Substitutions in a minibinder against an SGNH/GDSL hydrolase

The target is an SGNH/GDSL hydrolase family protein from Bacillota.

Target sequence: MKILFFGDSITDMGRNRDENADEIYTYGSGYPMLVASALYRKNPLQYQVINRGIGGDRVADLTARIRYDVWIQNPDVLTILVGINNVWDELNYNDAQESDRFRKIYSMMIEDTLKRLPNVKIILGEPFALKGKNTETRFEPFQKTYIKYAKIVQDLAEQYQIYFLSLQEKFDQAAQKFGAEKFLYDGMHPMVAGATLIADAWLELFEKSILGNMENF

Starting binder: MRELEILEEVMERAKELGEEEIYEKLKEFYDKFEDIRKSGGKGYTKKEILDLAYELNKILDEIIIKFGGKDEELVQVALVSVSEYQRAYIH

This is the structural model for those sequences.
Amino acid sequence: MKILFFGDSITDMGRNRDENADEIYTYGSGYPMLVASALYRKNPLQYQVINRGIGGDRVADLTARIRYDVWIQNPDVLTILVGINNVWDELNYNDAQESDRFRKIYSMMIEDTLKRLPNVKIILGEPFALKGKNTETRFEPFQKTYIKYAKIVQDLAEQYQIYFLSLQEKFDQAAQKFGAEKFLYDGMHPMVAGATLIADAWLELFEKSILGNMENF
Amino acid sequence: MRELEILEEVMERAKELGEEEIYEKLKEFYDKFEDIRKSGGKGYTKKEILDLAYELNKILDEIIIKFGGKDEELVQVALVSVSEYQRAYIH
């Protein structure tokens, strides 16, 4: 079973992006590595985890490279986690049209992926954030904006009847107990504990909704 | 060089398709990019380089929305130009 993680810096997390990189350097230090660790612990012959995160990517950048980075890889499970950099584009450039373009382009990317890979299981990750170094000075307008993008992603998952990886509530609860800095370094990028939250949520969804359905068939 | 050659290809295809507005946006970006290249990136702030990446991303958004599923080659060449700019100057 081939499992591919597609996204921005939260997915990239320092992976060697060289096409010819030795496999051991291609996982990064984020949640894709933790998912790989958990799955390979159960059966190292059953799963192949592929990281295709690129730091700084917006949804258009993902669409840009999806044929090479995703479609030709022919994954069985595709996770897409993107949107926080689109949020910053809206805020930093006062771009009232950014969220509509994000929705349209993301929708086109999903449709084209389902056309190209009709049997792929798609998981859309919820954009998430906490108060922190990079978010605190404008947190209220930032929060209002990213909630809009999170809602767009949730609505797309419902529209296309694909999976939604809910993350924000888990981060909020963890931050309330232990402090935001334990999970997100700067309000956006995961610490090890934050990457663990994402990986655990992903594994729960995979076991209950994806792997359980495959076992019934 | 390679970055500029790929961007020229996107511009030529936009012109062939009669997309005057997209062509002019790409040409304006091309002129700014060429100016950065002449300086070797020296004398440009990180913010100025990121602002140009934003501009190119918005042109890419327009190309994807207008031509996605209609002219895959134009979209593909435009995507390559975004990737080459980011690789050359954003890291």

All structures, and all judgments of whether binding rises, falls or holds, are computed rather than measured.

Is p.Leu60Ile a gain-of-affinity substitution? No, it reduces predicted affinity. Neither side chain at this position in the binder's third helix keeps contact with the target, so the interface offers no explanation. Isoleucine branches near the backbone and may suit the helix less well. The starting binder remains the working design.

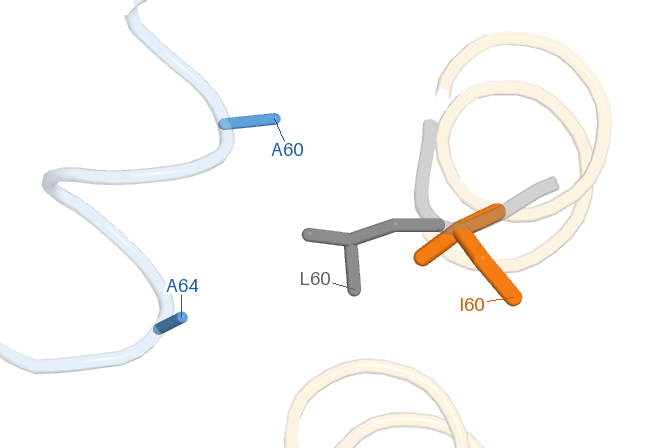
p.Leu60Ile near target Ala60 and Ala64, with the old side chain gray, the new one orange and target residues blue. Dashes in these pictures mark polar contacts in a single prediction; some don't hold up in repeat predictions, and the text doesn't count them.

Would you say p.Ile65Lys is a gain or a loss for binding? A large predicted loss. Binder Ile65, also in helix 3, rests against target Arg101, Lys104 and Ile105. The variant cannot be placed reliably on the target, so its contacts are unknown. Trading a hydrophobic side chain for a positive one beside two positive residues is a plausible cause.

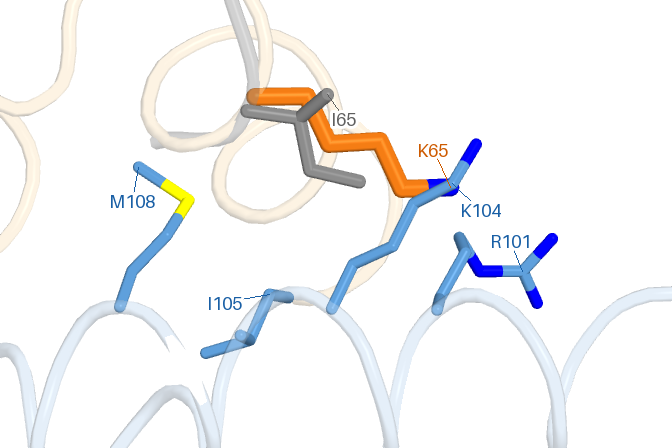
p.Ile65Lys, overlaid on the earlier design's pose, with target Arg101, Lys104, Ile105 and Met108.

How about p.Asp61Trp/p.His91Tyr: good idea or bad idea? Bad idea in the model; binding drops sharply. Binder Asp61 forms a salt bridge with target Arg101 and touches Ile105, while the terminal His91 only grazes target Arg17. No trustworthy arrangement emerges for the variant. Replacing the acid with a bulky ring may be responsible, but the two substitutions cannot be separated.

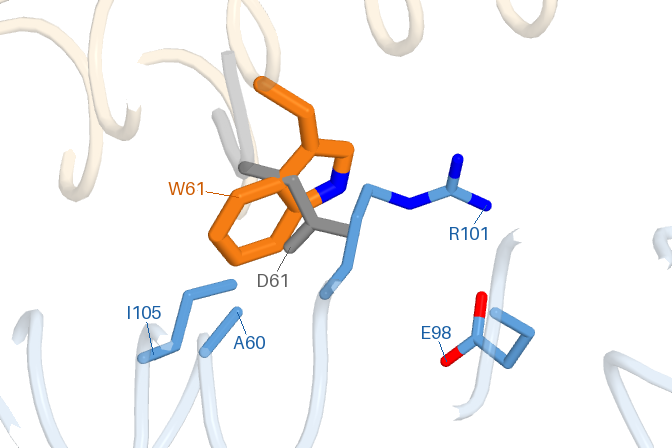
p.Asp61Trp with target Ala60, Glu98, Arg101 and Ile105.

Does p.Leu60Ser raise affinity? No, predicted affinity falls. Serine makes no lasting target contact either, but binder Lys58 loses its salt bridges to target Asp89 and Glu98, while binder Tyr54 gains a hydrogen bond to target Arg101. With isoleucine and serine both faring worse, leucine may be supporting the binder's own structure.

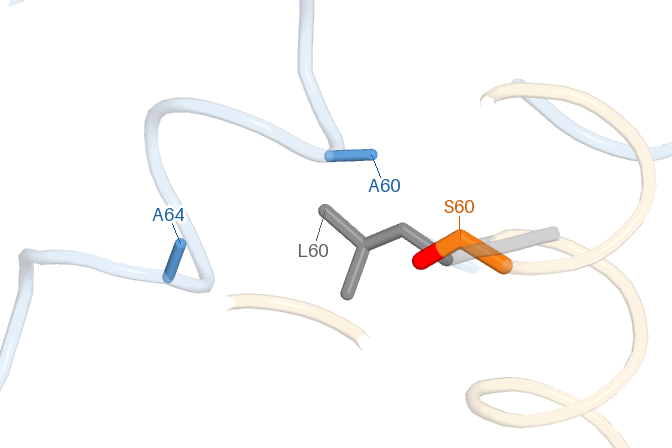
p.Leu60Ser with target Ala60 and Ala64.

Is the p.Ile59Leu variant a gain or a loss, in your view? Seemingly a gain, as computed, and it becomes the working design. Position 59 in helix 3 stays clear of the target, yet contacts shift around it. Binder Tyr54 and Gln86 gain hydrogen bonds to target Arg101 and Arg58, respectively, and binder Lys58 settles against Arg101.

Meanwhile, binder Asp51 loses its hydrogen bond to target Tyr93, and Lys58 gives up both salt bridges. Some of these shifts also accompany p.Leu60Ser, so they do not fully explain the gain. Leucine may subtly change how the binder's helices fit together.

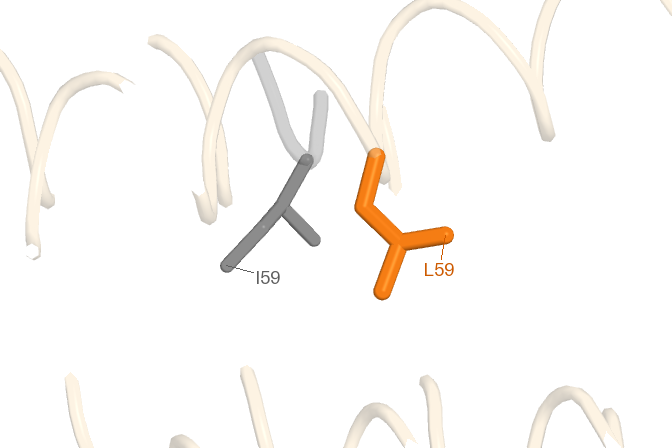
p.Ile59Leu, with no target residue near enough to be drawn.

And p.Tyr54Phe: good idea or bad? Bad idea; predicted binding drops steeply. Binder Tyr54, in helix 3, lies against target Asp89, Tyr93 and Asp95 and hydrogen-bonds to Asp95 and Arg101. Phenylalanine retains only the Tyr93 contact. Since the two differ by just a hydroxyl, that group probably anchors the ring among these charged residues.

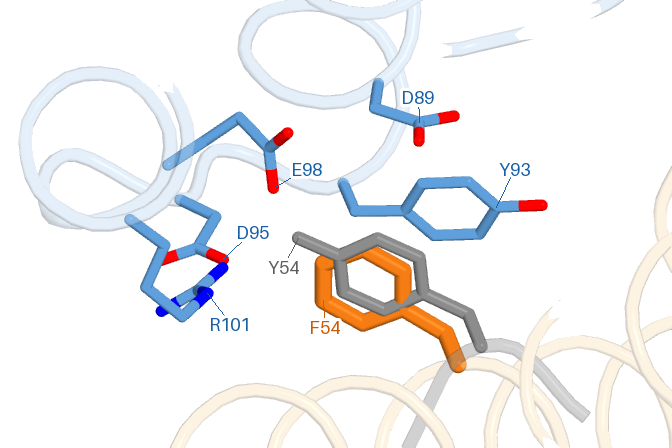
p.Tyr54Phe with target Asp89, Tyr93, Asp95, Glu98 and Arg101.

Is p.Leu50Lys/p.Gly68Ala a gain-of-affinity pair? Yes, modelled affinity improves, and both enter the working design. Binder position 50 merely brushes target Tyr93 before and after. In the loop following helix 3, Gly68 hardly reaches target Met108, whereas alanine sits against it, and binder Val75 now does too. Better hydrophobic cover for the methionine is a reasonable explanation, though neither substitution is tested alone.

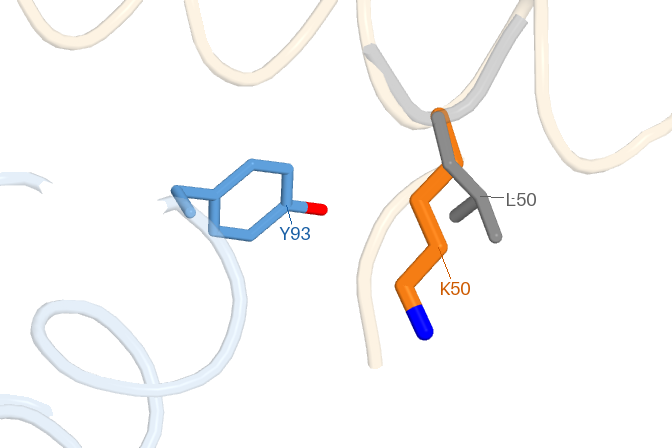
p.Leu50Lys with target Tyr93.

Would you call p.Lys58Leu a gain or a loss? A heavy loss, by prediction. Binder Lys58 lies along target Arg101, but leucine only skims Arg101 and Asp95, and binder Tyr54 no longer rests against Asp95. A shorter, branched, nonpolar side chain seems a poor substitute for lysine's flexible reach on this charged surface.

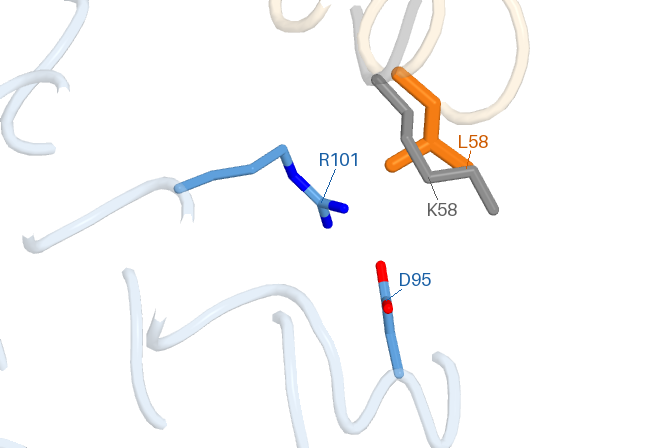
p.Lys58Leu with target Asp95 and Arg101.

What of p.His91Phe: good idea or bad? Neither, really; predicted binding holds steady. The binder's last residue now sits against Gly56 in a target loop, and phenylalanine extends that contact to Gly55. The extra surface brings no clear benefit, perhaps because a chain end is mobile. The working design keeps histidine.

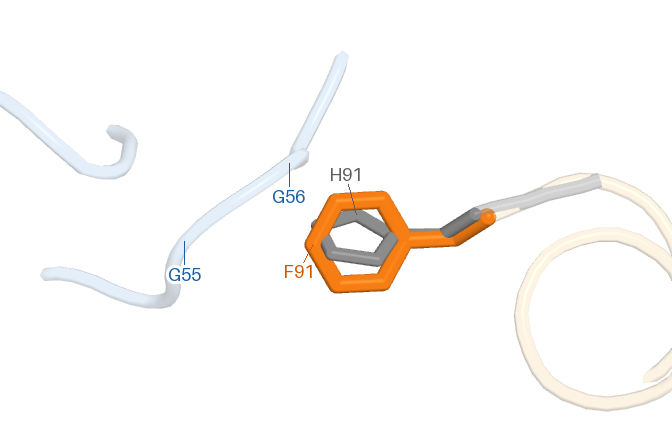
p.His91Phe with target Gly55 and Gly56.

Does p.Tyr54Val/p.Lys58Asp improve affinity? No, it greatly reduces computed affinity. Valine keeps only the contact with target Tyr93, losing tyrosine's hydrogen bonds. The new aspartate forms a salt bridge with target Arg101 but also approaches the negative Asp95 and Glu98.

Elsewhere, binder Glu62 pairs with Arg101 and binder Asp51 meets Tyr93, while binder Val75 leaves target Met108. The new contacts apparently cannot compensate. Losing the tyrosine could be enough, given the phenylalanine result, but each substitution's share is unknown.

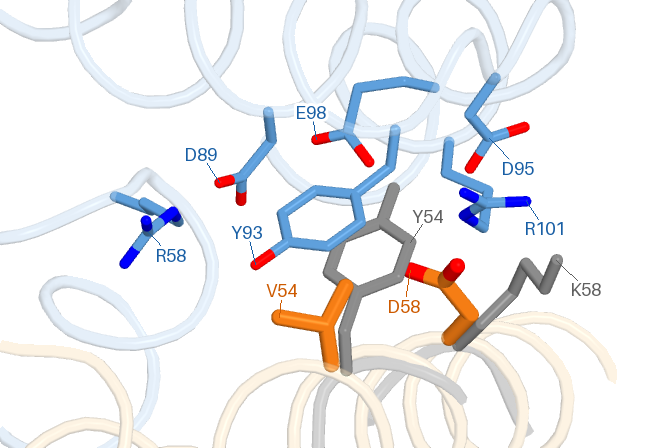
p.Tyr54Val/p.Lys58Asp with target Asp89, Tyr93, Asp95, Glu98 and Arg101.

Is the p.Lys58Arg/p.Ile64Leu variant a gain or a loss? A large loss is predicted. The binder's new arginine makes a salt bridge with target Glu98, yet brings its positive charge near Arg101. Binder Ile64, in helix 3, nestles against target Met108, while leucine loses that contact and only grazes Ile105. Repulsion, a poorer hydrophobic fit or both could account for the result.

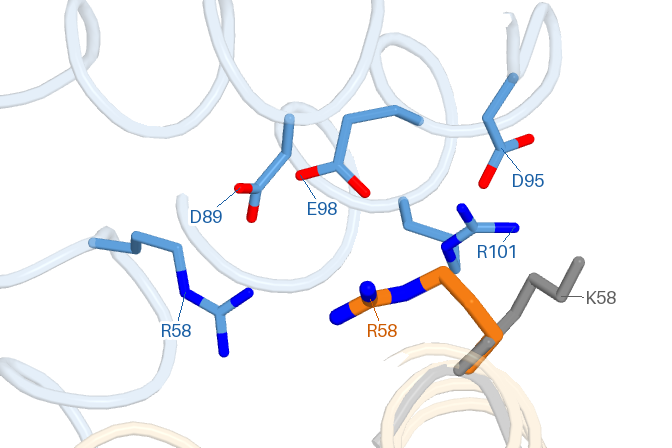
p.Lys58Arg with target Asp89, Asp95, Glu98 and Arg101.

Next, p.Leu79Lys: good idea or bad? Bad idea; expected binding falls a long way. Binder Leu79, in helix 4, covers Ala60, Thr63 and Ala64 on a target helix. Lysine hydrogen-bonds to Thr63 but loses Ala60, and binder Val75 parts from target Met108. A hydrogen bond gained between binder Tyr54 and target Glu98 does not rescue it. This largely nonpolar patch probably prefers a compact, uncharged partner.

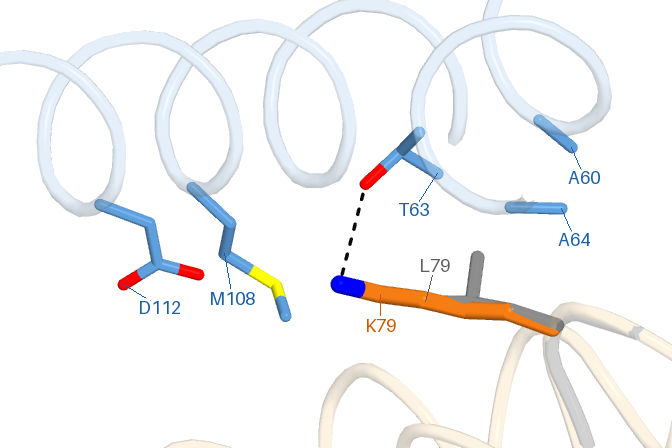
p.Leu79Lys with target Ala60, Thr63, Ala64 and Met108.

Is p.Arg87Phe a gain-of-affinity substitution? No, predicted affinity is essentially unchanged. Binder Arg87, in helix 4, forms a salt bridge with target Asp57 but also lies near the positive target Arg65. Phenylalanine has no persistent contact, so attraction and repulsion may be lost in similar measure. Arginine stays in the working design.

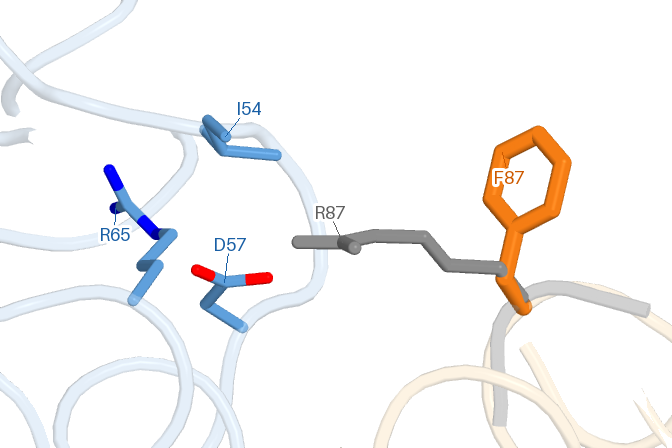
p.Arg87Phe with target Ile54, Asp57 and Arg65.

Would you judge p.Ile64Tyr/p.Ile90Val a gain or a loss? Seemingly a loss, in the model. The tyrosine reaches target Ile105 as well as Met108, but binder Val75 loses its hold on Met108. Near the end of the binder, position 90 goes from brushing target Tyr93 to brushing both Tyr93 and Arg58. The larger ring may crowd the methionine patch, though the valine could also contribute.

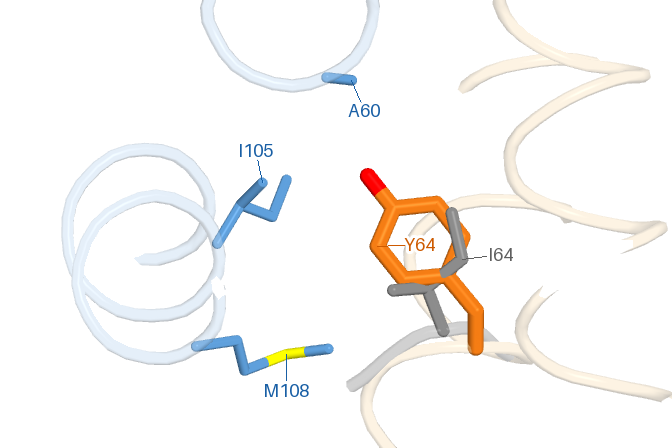
p.Ile64Tyr with target Ala60, Ile105 and Met108.

How about p.Leu79Phe/p.Arg87Lys: good idea or bad? Bad idea; modelled binding drops markedly. Phenylalanine keeps leucine's contacts and adds target Ile105 and Met108, but binder Ile65 loses Ile105 and binder Val75 loses Met108. Lysine at binder position 87 no longer engages the target. Because removing that arginine was tolerated earlier, suspicion falls on the ring displacing its neighbors, although it is not tested alone.

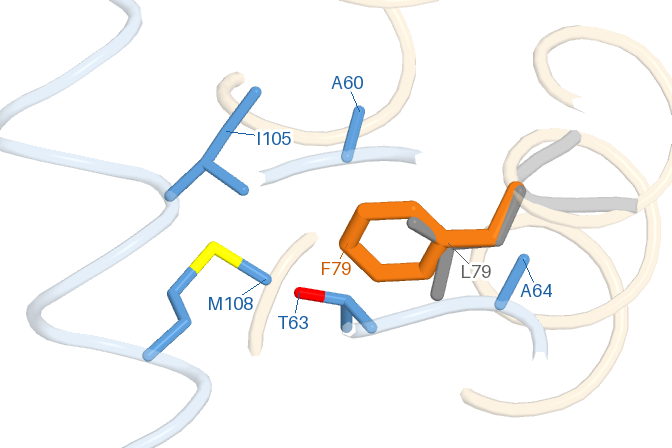
p.Leu79Phe with target Ala60, Thr63, Ala64, Ile105 and Met108.

Does p.Asp61Glu increase affinity? Yes, predicted affinity improves, and it joins the working design. Like aspartate, the binder's glutamate forms a salt bridge with target Arg101, touches Ile105 and lies near the negative Glu98, though it no longer presses against Arg101. These similar contacts leave the gain unexplained. The extra methylene may allow a more comfortable salt bridge, and glutamate generally suits helices better.

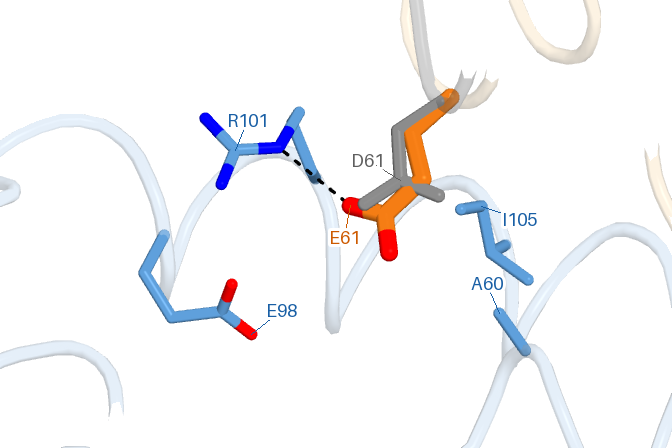
p.Asp61Glu with target Ala60, Glu98, Arg101 and Ile105.

Is the p.Ile65Glu variant a gain or a loss, in your view? A large computed loss. Glutamate makes a salt bridge with target Lys104, but gives up isoleucine's contacts with Arg101 and Ile105 and approaches the negative Asp100. Both charges have now fared badly at this binder position, suggesting that it needs a hydrophobic side chain to lie across Ile105 and the carbon stems of Arg101 and Lys104.

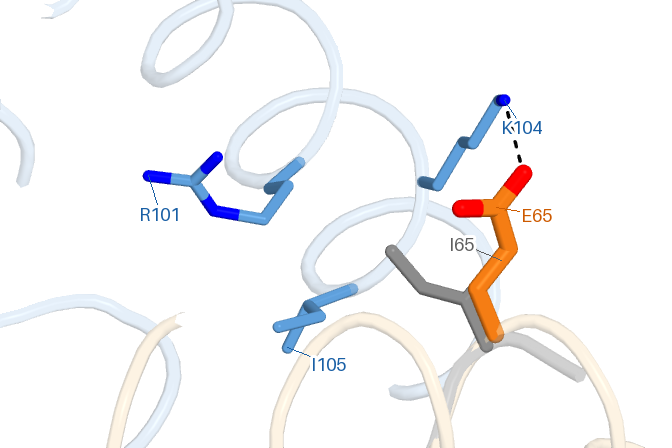
p.Ile65Glu with target Arg101, Lys104 and Ile105.

And p.Gln76Arg: good idea or bad? Neither, really; predicted binding stays about level. Binder Gln76, in helix 4, hydrogen-bonds to the backbone of target Ala64, while arginine finds no stable partner. That bond appears to contribute little, and the working design keeps glutamine.

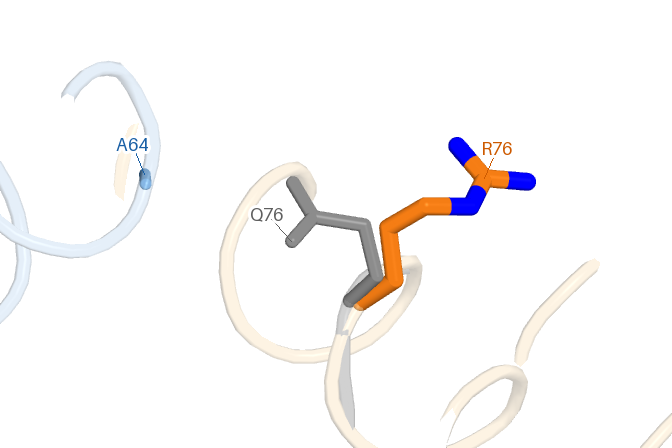
p.Gln76Arg with target Ala64.

Which design is best overall? The one carrying p.Leu50Lys/p.Ile59Leu/p.Asp61Glu/p.Gly68Ala. It is predicted to bind far better than the starting binder, and its interface is modelled with confidence.

Final binder: MRELEILEEVMERAKELGEEEIYEKLKEFYDKFEDIRKSGGKGYTKKEIKDLAYELNKLLEEIIIKFAGKDEELVQVALVSVSEYQRAYIH

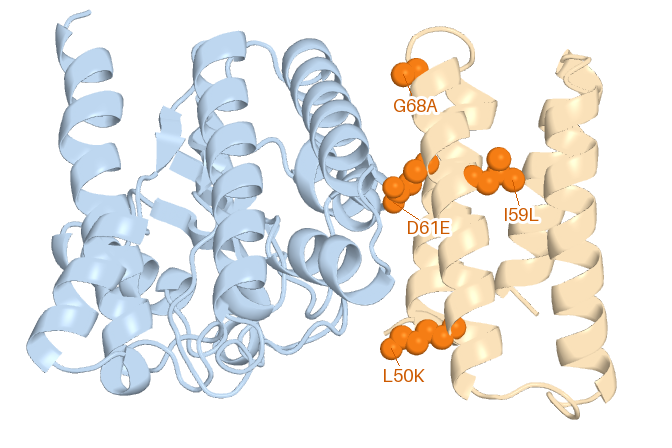
The final complex, with the target pale blue, the binder pale orange and side chains that differ from the start as orange spheres.

What does this target want from a binder? On its charged surface, the predictions favor tyrosine at binder position 54, with its ring against target Tyr93 and its hydroxyl available to Asp95. They also favor lysine at 58 lying along target Arg101, and glutamate at 61 pairing with that arginine.

On the nonpolar surface, they favor modestly sized hydrophobic side chains: binder Ile65 against target Ile105, binder Ile64, Ala68 and Val75 around target Met108, and binder Leu79 over target Ala60, Thr63 and Ala64. Leucine is preferred at binder positions 59 and 60, despite making no direct contact. Positions 76, 87 and 91 each tolerate a quite different residue.

The predictions argue against removing the Tyr54 hydroxyl, replacing Lys58, or putting a charge at 65 or 79. Less certainly, since those designs carry second substitutions, they discourage aromatic rings at 61, 64 and 79. A new salt bridge or hydrogen bond does not appear to repay the loss of a good hydrophobic fit.